Side-chain swaps in an antibody Fv against a DUF4325 protein

The target was a DUF4325 domain-containing protein from Methanobrevibacter: MVLIKLKEEFGVDLGSRSYAVKLFENLKNSSSKTTIDFEGIEFVSRSFSQEYLNSRLMADFEMEEINVPDAVRKMFNVVLKNNDIDMRY

The starting Fv had a heavy chain (HC) and a light chain (LC), each numbered sequentially: VH: EVQLVESGAEVKKPGSSVKVSCKASGDIFSSFDISWVRQAPGQGLEWMGGITPKSGTANYAQKFQGRVTITADESTSTAYMELSSLRSEDTAVYYCARVKDFLRPLLGTGPVMLVWGQGTTVTVSS VL: QSALTQPASVSGSLGQSVTISCTGSSSDMGEDNSVSWYQQHPGKAPNLMIYDALVVYGVSNRFSGSKSGNTASLTISGLQAEDEADYYCSSSNLSGTFVFGGGTKLTVL

Predicted complex (target, then binder):
Amino acid sequence: MVLIKLKEEFGVDLGSRSYAVKLFENLKNSSSKTTIDFEGIEFVSRSFSQEYLNSRLMADFEMEEINVPDAVRKMFNVVLKNNDIDMRY
Amino acid sequence: EVQLVESGAEVKKPGSSVKVSCKASGDIFSSFDISWVRQAPGQGLEWMGGITPKSGTANYAQKFQGRVTITADESTSTAYMELSSLRSEDTAVYYCARVKDFLRPLLGTGPVMLVWGQGTTVTVSS
Amino acid sequence: QSALTQPASVSGSLGQSVTISCTGSSSDMGEDNSVSWYQQHPGKAPNLMIYDALVVYGVSNRFSGSKSGNTASLTISGLQAEDEADYYCSSSNLSGTFVFGGGTKLTVL
């Protein structure tokens, strides 16, 4: 079992696509369930969210997300749903 | 990457049954669901049903309820679809697909068919 | 009849854009449904292109997806010859069931 605390790895702002790239590059050695802990994350960019969600879709290992703040959940929904809200966020 | 390899083409008589296999490569078979989709010649895609290999729980499209049985064997990383009481309109290509249940607890999203097998042609003729 | 309605065919010239629509009931295309788009070339298995509005990794950014109300749309910009194929929308629900549109044949002129 692998636990990754994003605040400890990247700080409170997930503002770069490269953070998601680095996160998933480090996870391809895992043979067990991976838990991504969003506790304390204050911001995610659209580009981080797009890369995270695409990498999550393609992952060949079990994953879960915990302690996901409402701001992160909303941005992920903006990326997945596109448009009426996405045009302003 | 992960691949799905299906069993070979089949020629069947009306009234018989066919059982198509779908073998997943790698150690991730229990990590996602397997769905079955068919496509008659010149026609569109039609979902038949799927299975969660870990629990053995299957669900079926209403059209196929009672004629289709979907099973999985974790020890061989193989899913099976058996269609009984075959008719000529069952002539089709039968696909299996790796289903990803994407972030449902977090975002309330439905699943997607991420990876497809190559298809198995089943011909039903006298 | 297919649960989701797509036009039977669309066409466009090289370099142009086309949009393929996919419309269903609120139970098939509501907020709890996820819509996906698949491309199928003749004799090949379908290939996932778009999940909701997310362009799948490895797919050209010339493809985009959107949804408003009970209608999803696939837009292909900068049409290329290899885009000539059949395109299917599909929706899925939280119970893990799927429905498909009838498919759209795209012809590149």
């Amino acid at each position: 079992m692998v636990l990754i605390k994003l605040k400890e790895e990247f700080g409170v702002d997930l503002g770069s696509r490269s953070y998601a790239v680095k996160l998933f590059e480090n996870l391809k050695n895992s043979s067990s369930k991976t838990t991504i802990d969003f506790e304390g994350i204050e911001f995610v960019s659209r580009s981080f969210s797009q890369e995270y969600l695409n990498s999550r879709l393609m992952a060949d290992f079990e994953m879960e997300e915990i302690n996901v703040p409402d701001a992160v959940r909303k941005m992920f929904n903006v990326v997945l749903k596109n448009n009426d809200i996405d045009m302003r966020y | 990457e992960v691949q799905l390899v299906e069993s070979g083409a089949e020629v069947k008589k009306p009234g018989s049954s066919v059982k198509v296999s779908c073998k997943a490569s790698g150690d991730i078979f229990s990590s996602f669901d397997i769905s079955w989709v068919r496509q008659a010649p010149g026609q569109g895609l039609e979902w038949m049903g799927g299975i969660t290999p870990k629990s053995g729980t299957a669900n079926y499209a209403q059209k196929f309820q009672g004629r289709v049985t979907i099973t999985a064997d974790e020890s061989t990383s193989t899913a099976y679809m058996e269609l009984s009481s075959l008719r000529s309109e069952d002539t089709a290509v039968y696909y299996c697909a790796r289903v990803k249940d994407f972030l449902r607890p977090l975002l309330g999203t439905g699943p997607v068919m991420l990876v497809w097998g190559q298809g198995t042609t089943v011909t039903v003729s006298s | 009849q297919s649960a989701l309605t797509q036009p039977a065919s669309v066409s466009g010239s090289l370099g142009q854009s086309v949009t393929i629509s996919c419309t269903g009931s609120s139970s098939d295309m509501g907020e709890d449904n996820s819509v996906s788009w698949y491309q199928q070339h003749p004799g090949k298995a379908p290939n996932l292109m778009i999940y909701d509005a997310l362009v799948v990794y490895g797919v050209s950014n010339r493809f985009s997806g959107s949804k408003s109300g009970n209608t999803a749309s696939l837009t292909i910009s900068g049409l290329q010859a290899e885009d000539e194929a059949d395109y299917y929308c599909s929706s899925s629900n939280l119970s893990g069931t799927f429905v498909f549109g009838g498919g759209t044949k795209l012809t590149v002129l």

All structures and binding changes described here were predicted by computation, not measured.

Step 1. HC L114, which lay against target L57 and M58, was swapped from L to F. Binding was computed to be weaker, and the starting Fv remained the working design. The ring kept target L57 but lost M58, and the salt bridge between HC R98 and target D60 disappeared. Its bulk may have disturbed the surrounding fit.

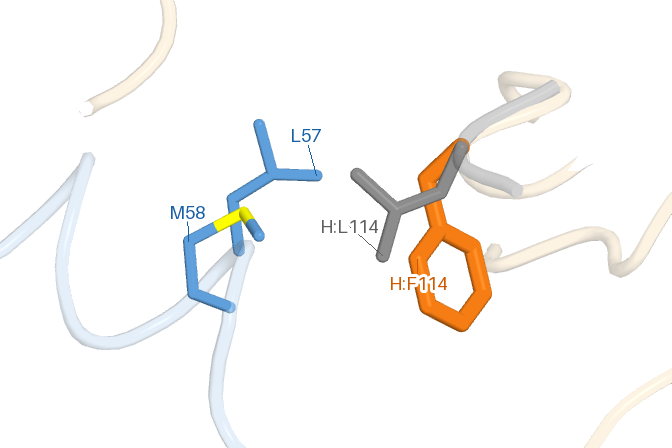
The swap of L to F at HC position 114 beside target L57 and M58, with the old side chain gray, the new one orange and target residues blue. Dashes in these pictures mark polar contacts in a single prediction; some don't hold up in repeat predictions, and the text doesn't count them.

Step 2. The swap was T to S at HC position 109, a CDR-H3 residue that only grazed target L80. The prediction placed the variant above the working design, and it was adopted. HC S109 was just as marginal a contact, but HC L103 now met target L53. Removing a methyl group perhaps let the loop settle differently.

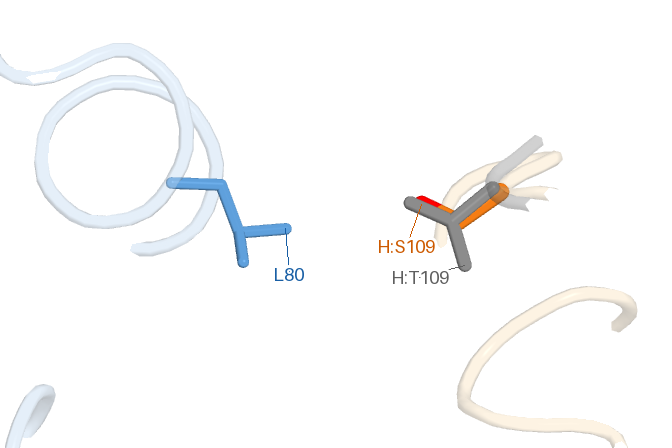
The swap of T to S at HC position 109, near target L80.

Step 3. L to I at HC position 114 was paired with Y to L at LC position 57. The leucine had touched target L57 and M58, while the tyrosine had rested on target N54 and hydrogen-bonded to it through its backbone. The pair seemed inconsequential for predicted binding and was not kept. HC I114 lost target M58, whereas LC L57 preserved both interactions with N54, which evidently needed no aromatic ring.

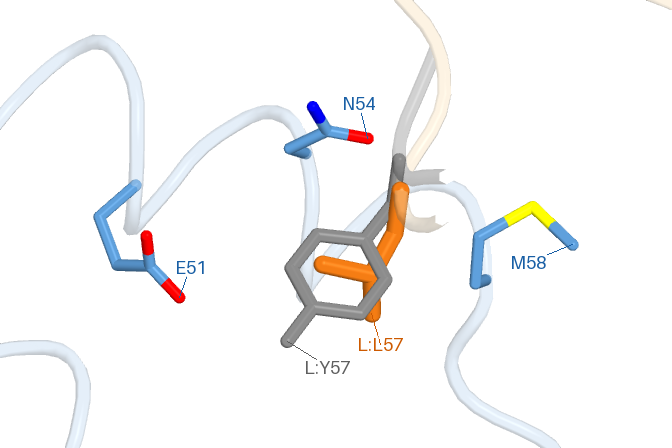
The swap of Y to L at LC position 57, with target E51, N54 and M58.

Step 4. Three swaps came together: I to H at HC position 28, K to E at HC 100, and L to Y at LC 54. HC I28 had touched target D60, and LC L54 target L53 and N54. HC K100 had lain on target L57, bonded to the A59 backbone and close to the like charge of R56. The variant was predicted to bind far more loosely and was set aside. No reliable pose emerged, so the cause was unclear, but offering target R56 an opposite charge did not suffice in this combination.

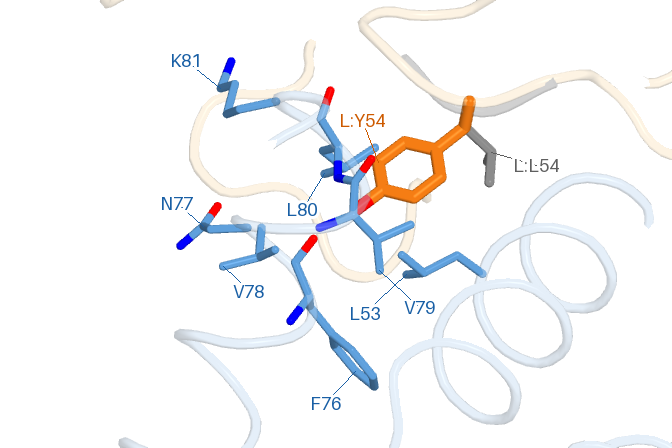
The swap of L to Y at LC position 54, overlaid on the earlier design's pose, with target L53, F76 and L80 among the residues drawn.

Step 5. F to L at HC position 102 accompanied L to D at HC 103. Both old residues had touched target L53, and the phenylalanine also R56 and L57. The variant was expected to fall far behind the working design and was dropped. Its placement on the target was uncertain. Shrinking one hydrophobic side chain and charging the next plausibly left this largely nonpolar patch poorly covered.

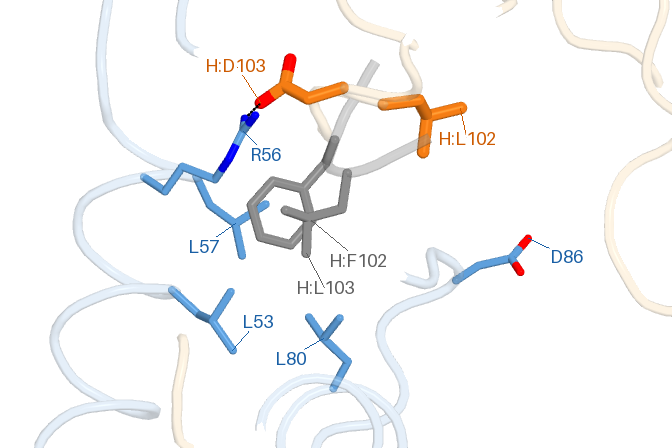
The swaps of F to L at HC position 102 and L to D at HC 103, with target L53, R56, L57 and L80.

Step 6. P to D at HC position 105 was combined with M to I at LC 29. Neither old residue had held a steady contact with the target. Computed binding was tighter, and both swaps were carried forward. The new residues made no steady contact either, while HC L103 lost target L53 and HC L106 lost target F76. The contacts did not explain the gain.

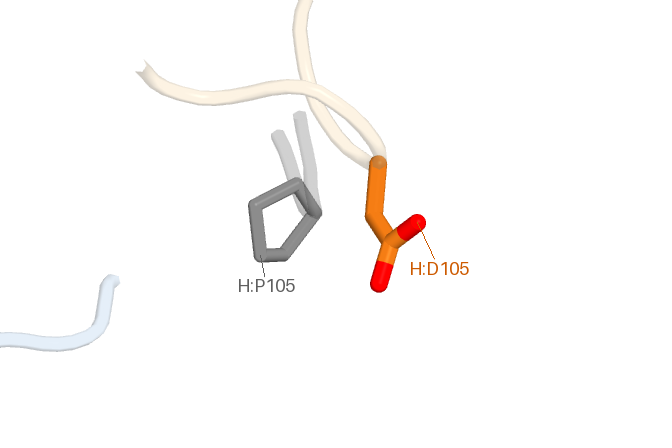
The swap of P to D at HC position 105, with no target residue near enough to draw.

Step 7. The swaps were G to P at HC position 110, Y to L at LC 57, and T to I at LC 97. Only the tyrosine had steadily touched the target, at N54 and M58. The prediction ranked this variant above the working design, and all three were kept. LC L57 retained the tyrosine's contacts. HC F102 left target L53 and gained a backbone hydrogen bond to R56, while HC L103 reached target L53 and L80. HC K100 lost a bond to the backbone of target R56 but also escaped its charge. Proline may have stiffened CDR-H3 in a useful shape, although no swap was isolated.

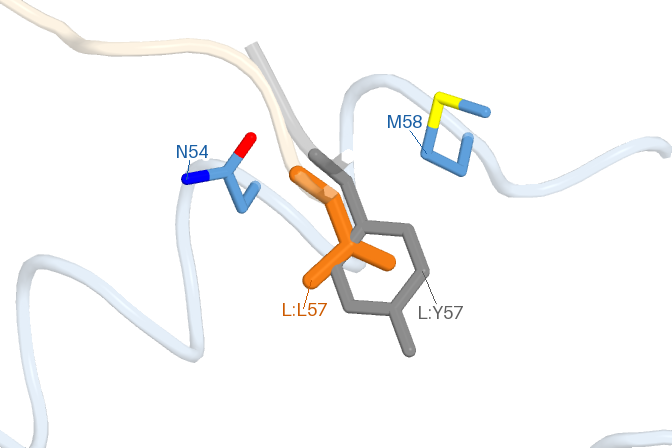
The swap of Y to L at LC position 57, beside target N54 and M58.

Step 8. This step joined D to E at HC position 27, K to E at HC 100, and S to A at LC 34. The aspartate and serine had merely brushed target D60 and K81, respectively. The lysine had lain on target L57 and bonded to the backbones of L57 and A59. The set appeared strongly unfavorable to predicted binding and was discarded. No dependable pose was found. Glutamate cannot donate hydrogen bonds to backbone carbonyls as lysine can, which made HC 100 the likeliest cause.

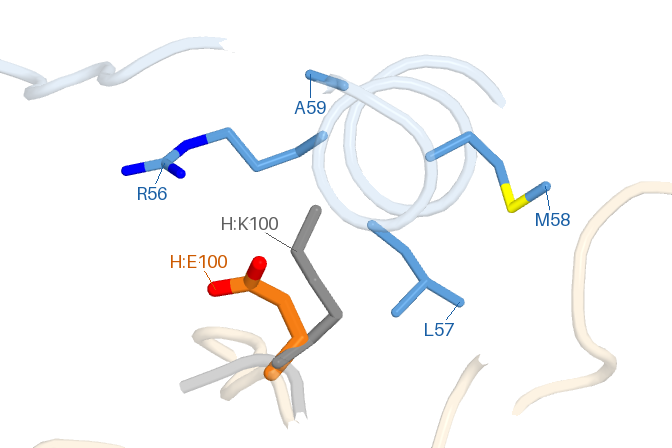
The swap of K to E at HC position 100, overlaid on the earlier design's pose, with target R56 through A59.

Step 9. CDR-L2 received A to W at LC position 53, V to L at LC 56, and L to M at LC 57. The alanine had touched target K81 and N83 and shared a backbone hydrogen bond with L80. The valine had touched target L57, and the leucine target N54 and M58. Modelled binding was looser, so the working design stood. LC W53 added packing on target L80 and a bond to the K81 backbone but lost N83. LC L56 kept its contact, and LC M57 lost target M58. HC K100 again approached the charge of target R56, and HC F102 lost its bond to that residue, suggesting that a bulkier CDR-L2 had shifted CDR-H3.

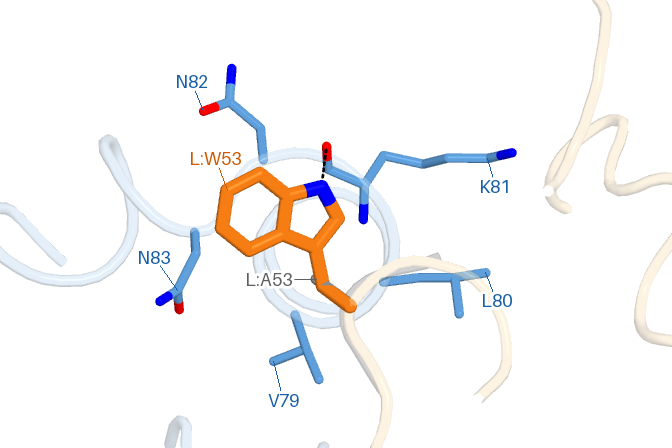
The swap of A to W at LC position 53, with target V79 through N83.

Step 10. The sole swap was F to H at HC position 102, where the phenyl ring had rested on target R56 and L57. The variant was predicted to come out far behind and was not retained. Histidine kept the backbone bond to target R56 and added another hydrogen bond to it, but no longer covered L57. HC L103, HC L106 and LC V56 also lost contacts, although LC Y51 reached target L57. One more polar bond apparently could not repay the lost hydrophobic packing.

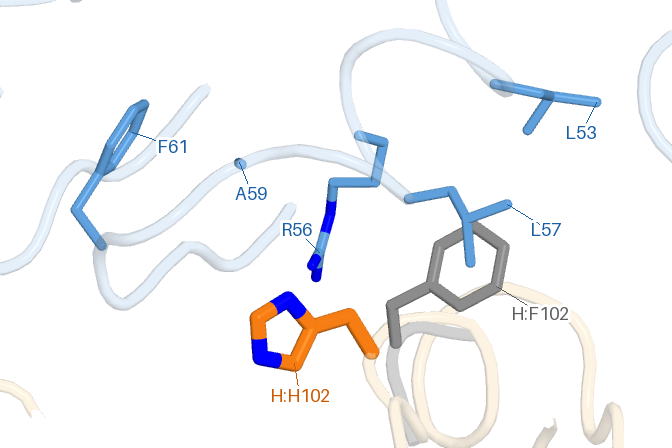
The swap of F to H at HC position 102, with target L53, R56, L57, A59 and F61.

Step 11. K to Y at HC position 100 was paired with A to G at LC 53. Both old residues had bonded to the target backbone, the lysine at L57 and A59 and the alanine at L80. Much weaker binding was computed, and neither swap was kept. The complex could not be modelled with confidence. Loss of the lysine's amino group, or extra flexibility from glycine, could have been responsible.

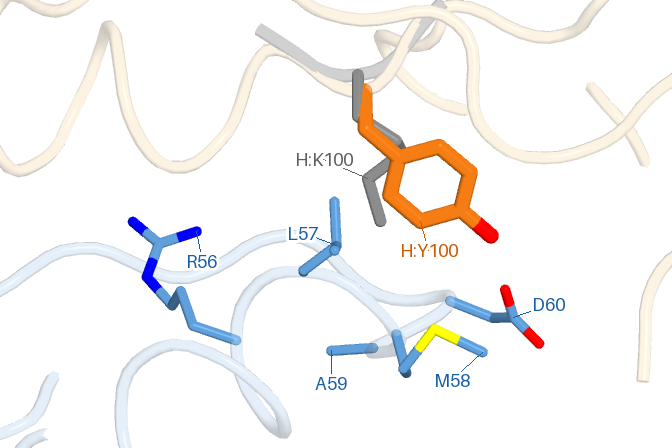
The swap of K to Y at HC position 100, overlaid on the earlier design's pose, with target R56 through D60.

Step 12. The HC received D to M at position 27, F to L at 102, and D to T at 105. The aspartates had skimmed target D60 and R73, respectively, and the phenylalanine had covered target R56 and L57. The prediction put the variant far below the working design, which was retained. HC M27 still skimmed target D60, and HC T105 had no steady partner. HC L102 touched target L53, R56 and L57 but lacked the backbone bond, and HC L103 lost target L53 and L80. The loop seemed to have rearranged, though no single swap could be blamed.

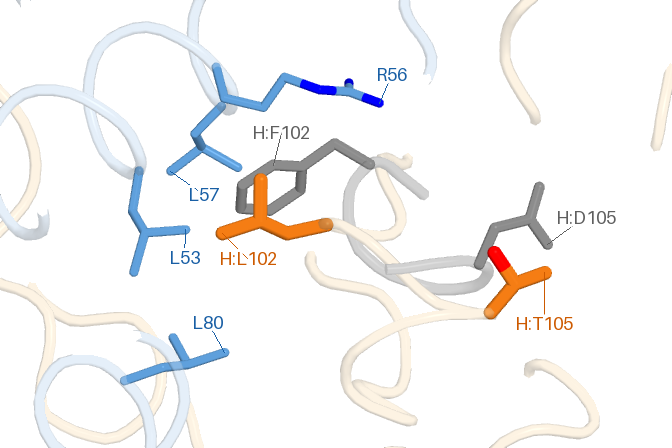
The swaps of F to L at HC position 102 and D to T at HC 105, with target L53, R56, L57 and L80.

Step 13. F to I at HC position 102 was made alone, replacing the ring that lay on target R56 and L57. It appeared unfavorable to modelled binding and was rejected. Isoleucine touched both residues but lost the backbone bond to target R56, and HC L103 left target L53. The penalty was smaller than with histidine, suggesting that nonpolar character supplied part of phenylalanine's value and its broad, flat shape the rest.

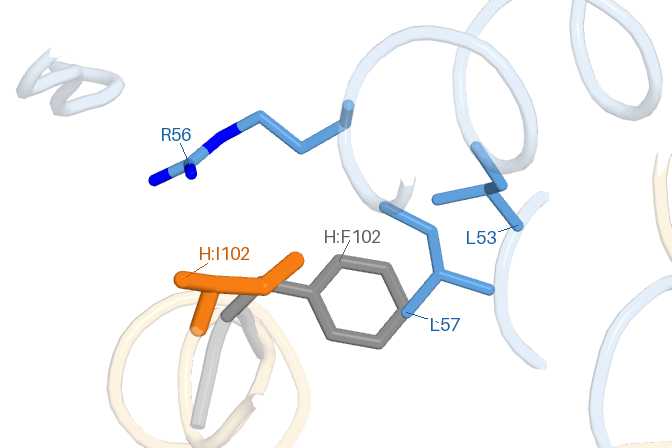
The swap of F to I at HC position 102, with target L53, R56 and L57.

Step 14. The swaps were L to Y at HC position 107, L to W at LC 54, and V to L at LC 56. HC L107 had touched target F76, LC L54 target L53 and N54, and LC V56 target L57. Far looser binding was predicted, and the set was abandoned. No trustworthy pose remained. All three side chains had grown, so crowding against the target helices was a reasonable guess.

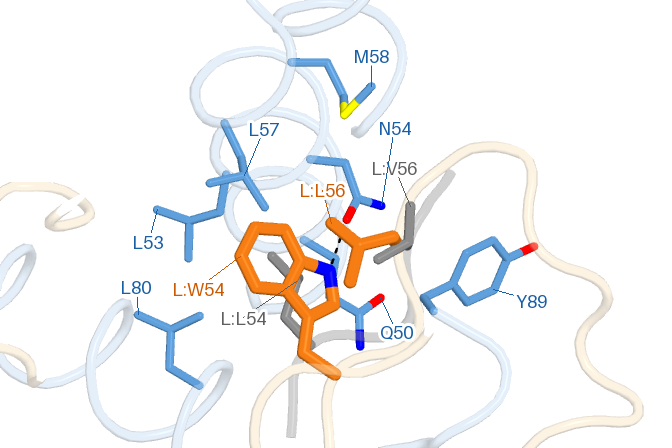
The swaps of L to W at LC position 54 and V to L at LC 56, with target residues including L53, N54, L57 and L80.

Step 15. K to Y at HC position 100 came with L to Y at HC 103 and L to S at LC 57. The lysine had engaged target L57 and A59, the HC leucine target L53 and L80, and the LC leucine target N54 and M58. The variant was expected to trail the working design by far and was not adopted. Its pose was unresolved. Altering three contact sites at once may have cost both hydrogen bonds and nonpolar fit.

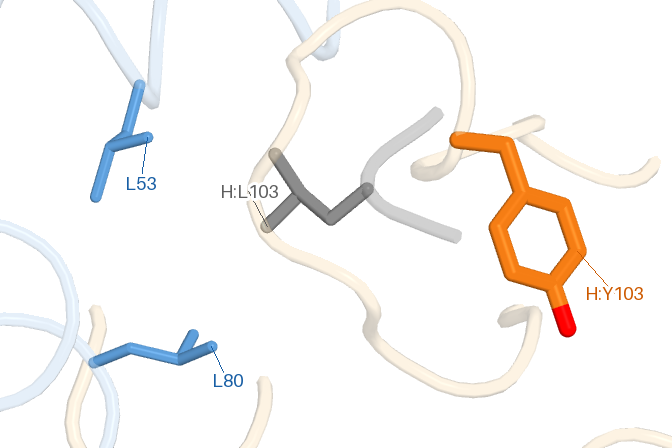
The swap of L to Y at HC position 103, overlaid on the earlier design's pose, with target L53 and L80.

Step 16. D to S at HC position 105 was combined with Y to F at LC framework position 51. The aspartate had grazed target R73, and the tyrosine had leaned on target L80. Computed binding weakened, leaving the working design unchanged. LC F51 kept its contact, while HC S105 made no steady one. HC F102 lost its bond to target R56, HC K100 neared that residue's charge, and HC L103 left target L53, so the effect was probably indirect.

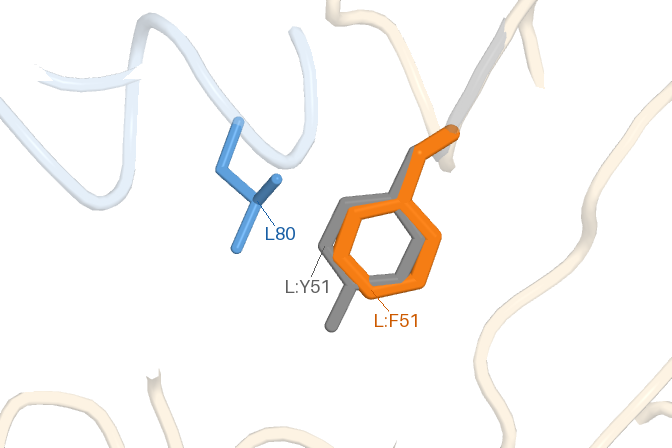
The swap of Y to F at LC position 51, beside target L80.

Step 17. L to Y at HC position 107 accompanied V to Q at LC 56, replacing residues that had touched target F76 and L57, respectively. The prediction placed the pair far below the working design, and it was discarded. HC Y107 left target F76 and only brushed L53 and L80. LC Q56 traded target L57 for a hydrogen bond to N54, while LC L57 and HC F102 lost their backbone bonds. A new polar contact again seemed a poor exchange for nonpolar packing.

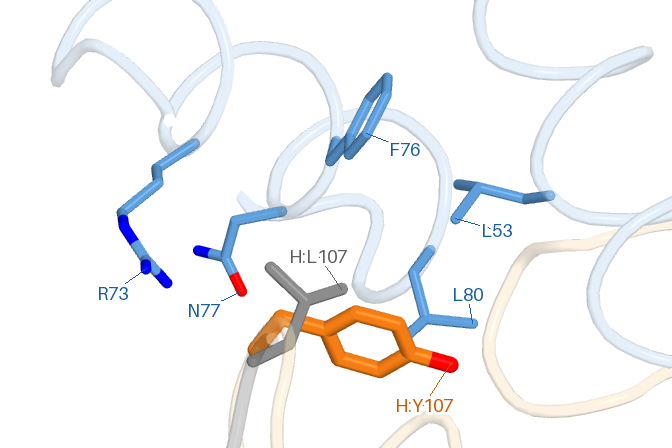
The swap of L to Y at HC position 107, with target L53, R73, F76, N77 and L80.

The best design was the one reached in step 7. It carried P to D at 105, T to S at 109 and G to P at 110 in the HC, with M to I at 29, Y to L at 57 and T to I at 97 in the LC. Its interface was modelled confidently, and it was predicted to bind far better than the start.

Its sequence was: VH: EVQLVESGAEVKKPGSSVKVSCKASGDIFSSFDISWVRQAPGQGLEWMGGITPKSGTANYAQKFQGRVTITADESTSTAYMELSSLRSEDTAVYYCARVKDFLRDLLGSPPVMLVWGQGTTVTVSS VL: QSALTQPASVSGSLGQSVTISCTGSSSDIGEDNSVSWYQQHPGKAPNLMIYDALVVLGVSNRFSGSKSGNTASLTISGLQAEDEADYYCSSSNLSGIFVFGGGTKLTVL

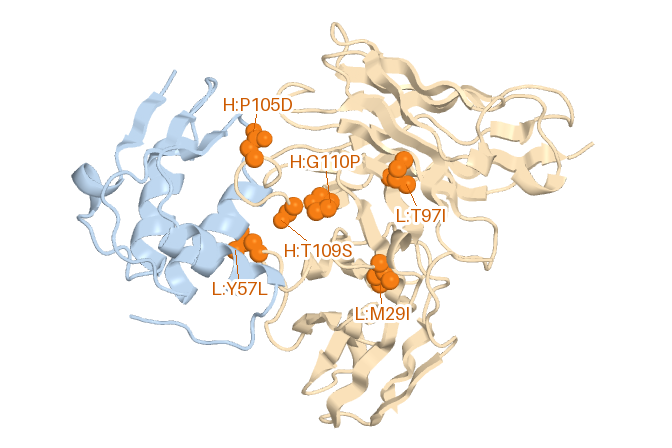
The final complex, with the target pale blue, the binder pale orange and side chains that differ from the start as orange spheres.

The predictions favored a binder that covered the nonpolar faces of the target helices with CDR-H3 and CDR-L2. The clearest preference was for phenylalanine at HC 102, over target R56 and L57. Leucines suited HC 103 against target L53 and L80, HC 106 and 107 around target F76, and HC 114 against target L57 and M58. Lysine was favored at HC 100, where it bonded to the target backbone, although it was never swapped alone. In the LC, A53, L54, V56 and L57 provided modest aliphatic side chains, while the loop's backbone bonded to target N54 and L80. Salt bridges from HC K54, HC R98 and LC D52 to target E62, D60 and K81, respectively, completed the interface, but like HC L106 these binder residues were never varied.

The predictions disfavored variants that put aromatic rings in the aliphatic sites, replaced HC K100, or exchanged hydrophobic packing for a hydrogen bond. They favored keeping the central contacts intact and changing residues that scarcely touched the target, with every gain including such a swap in CDR-H3.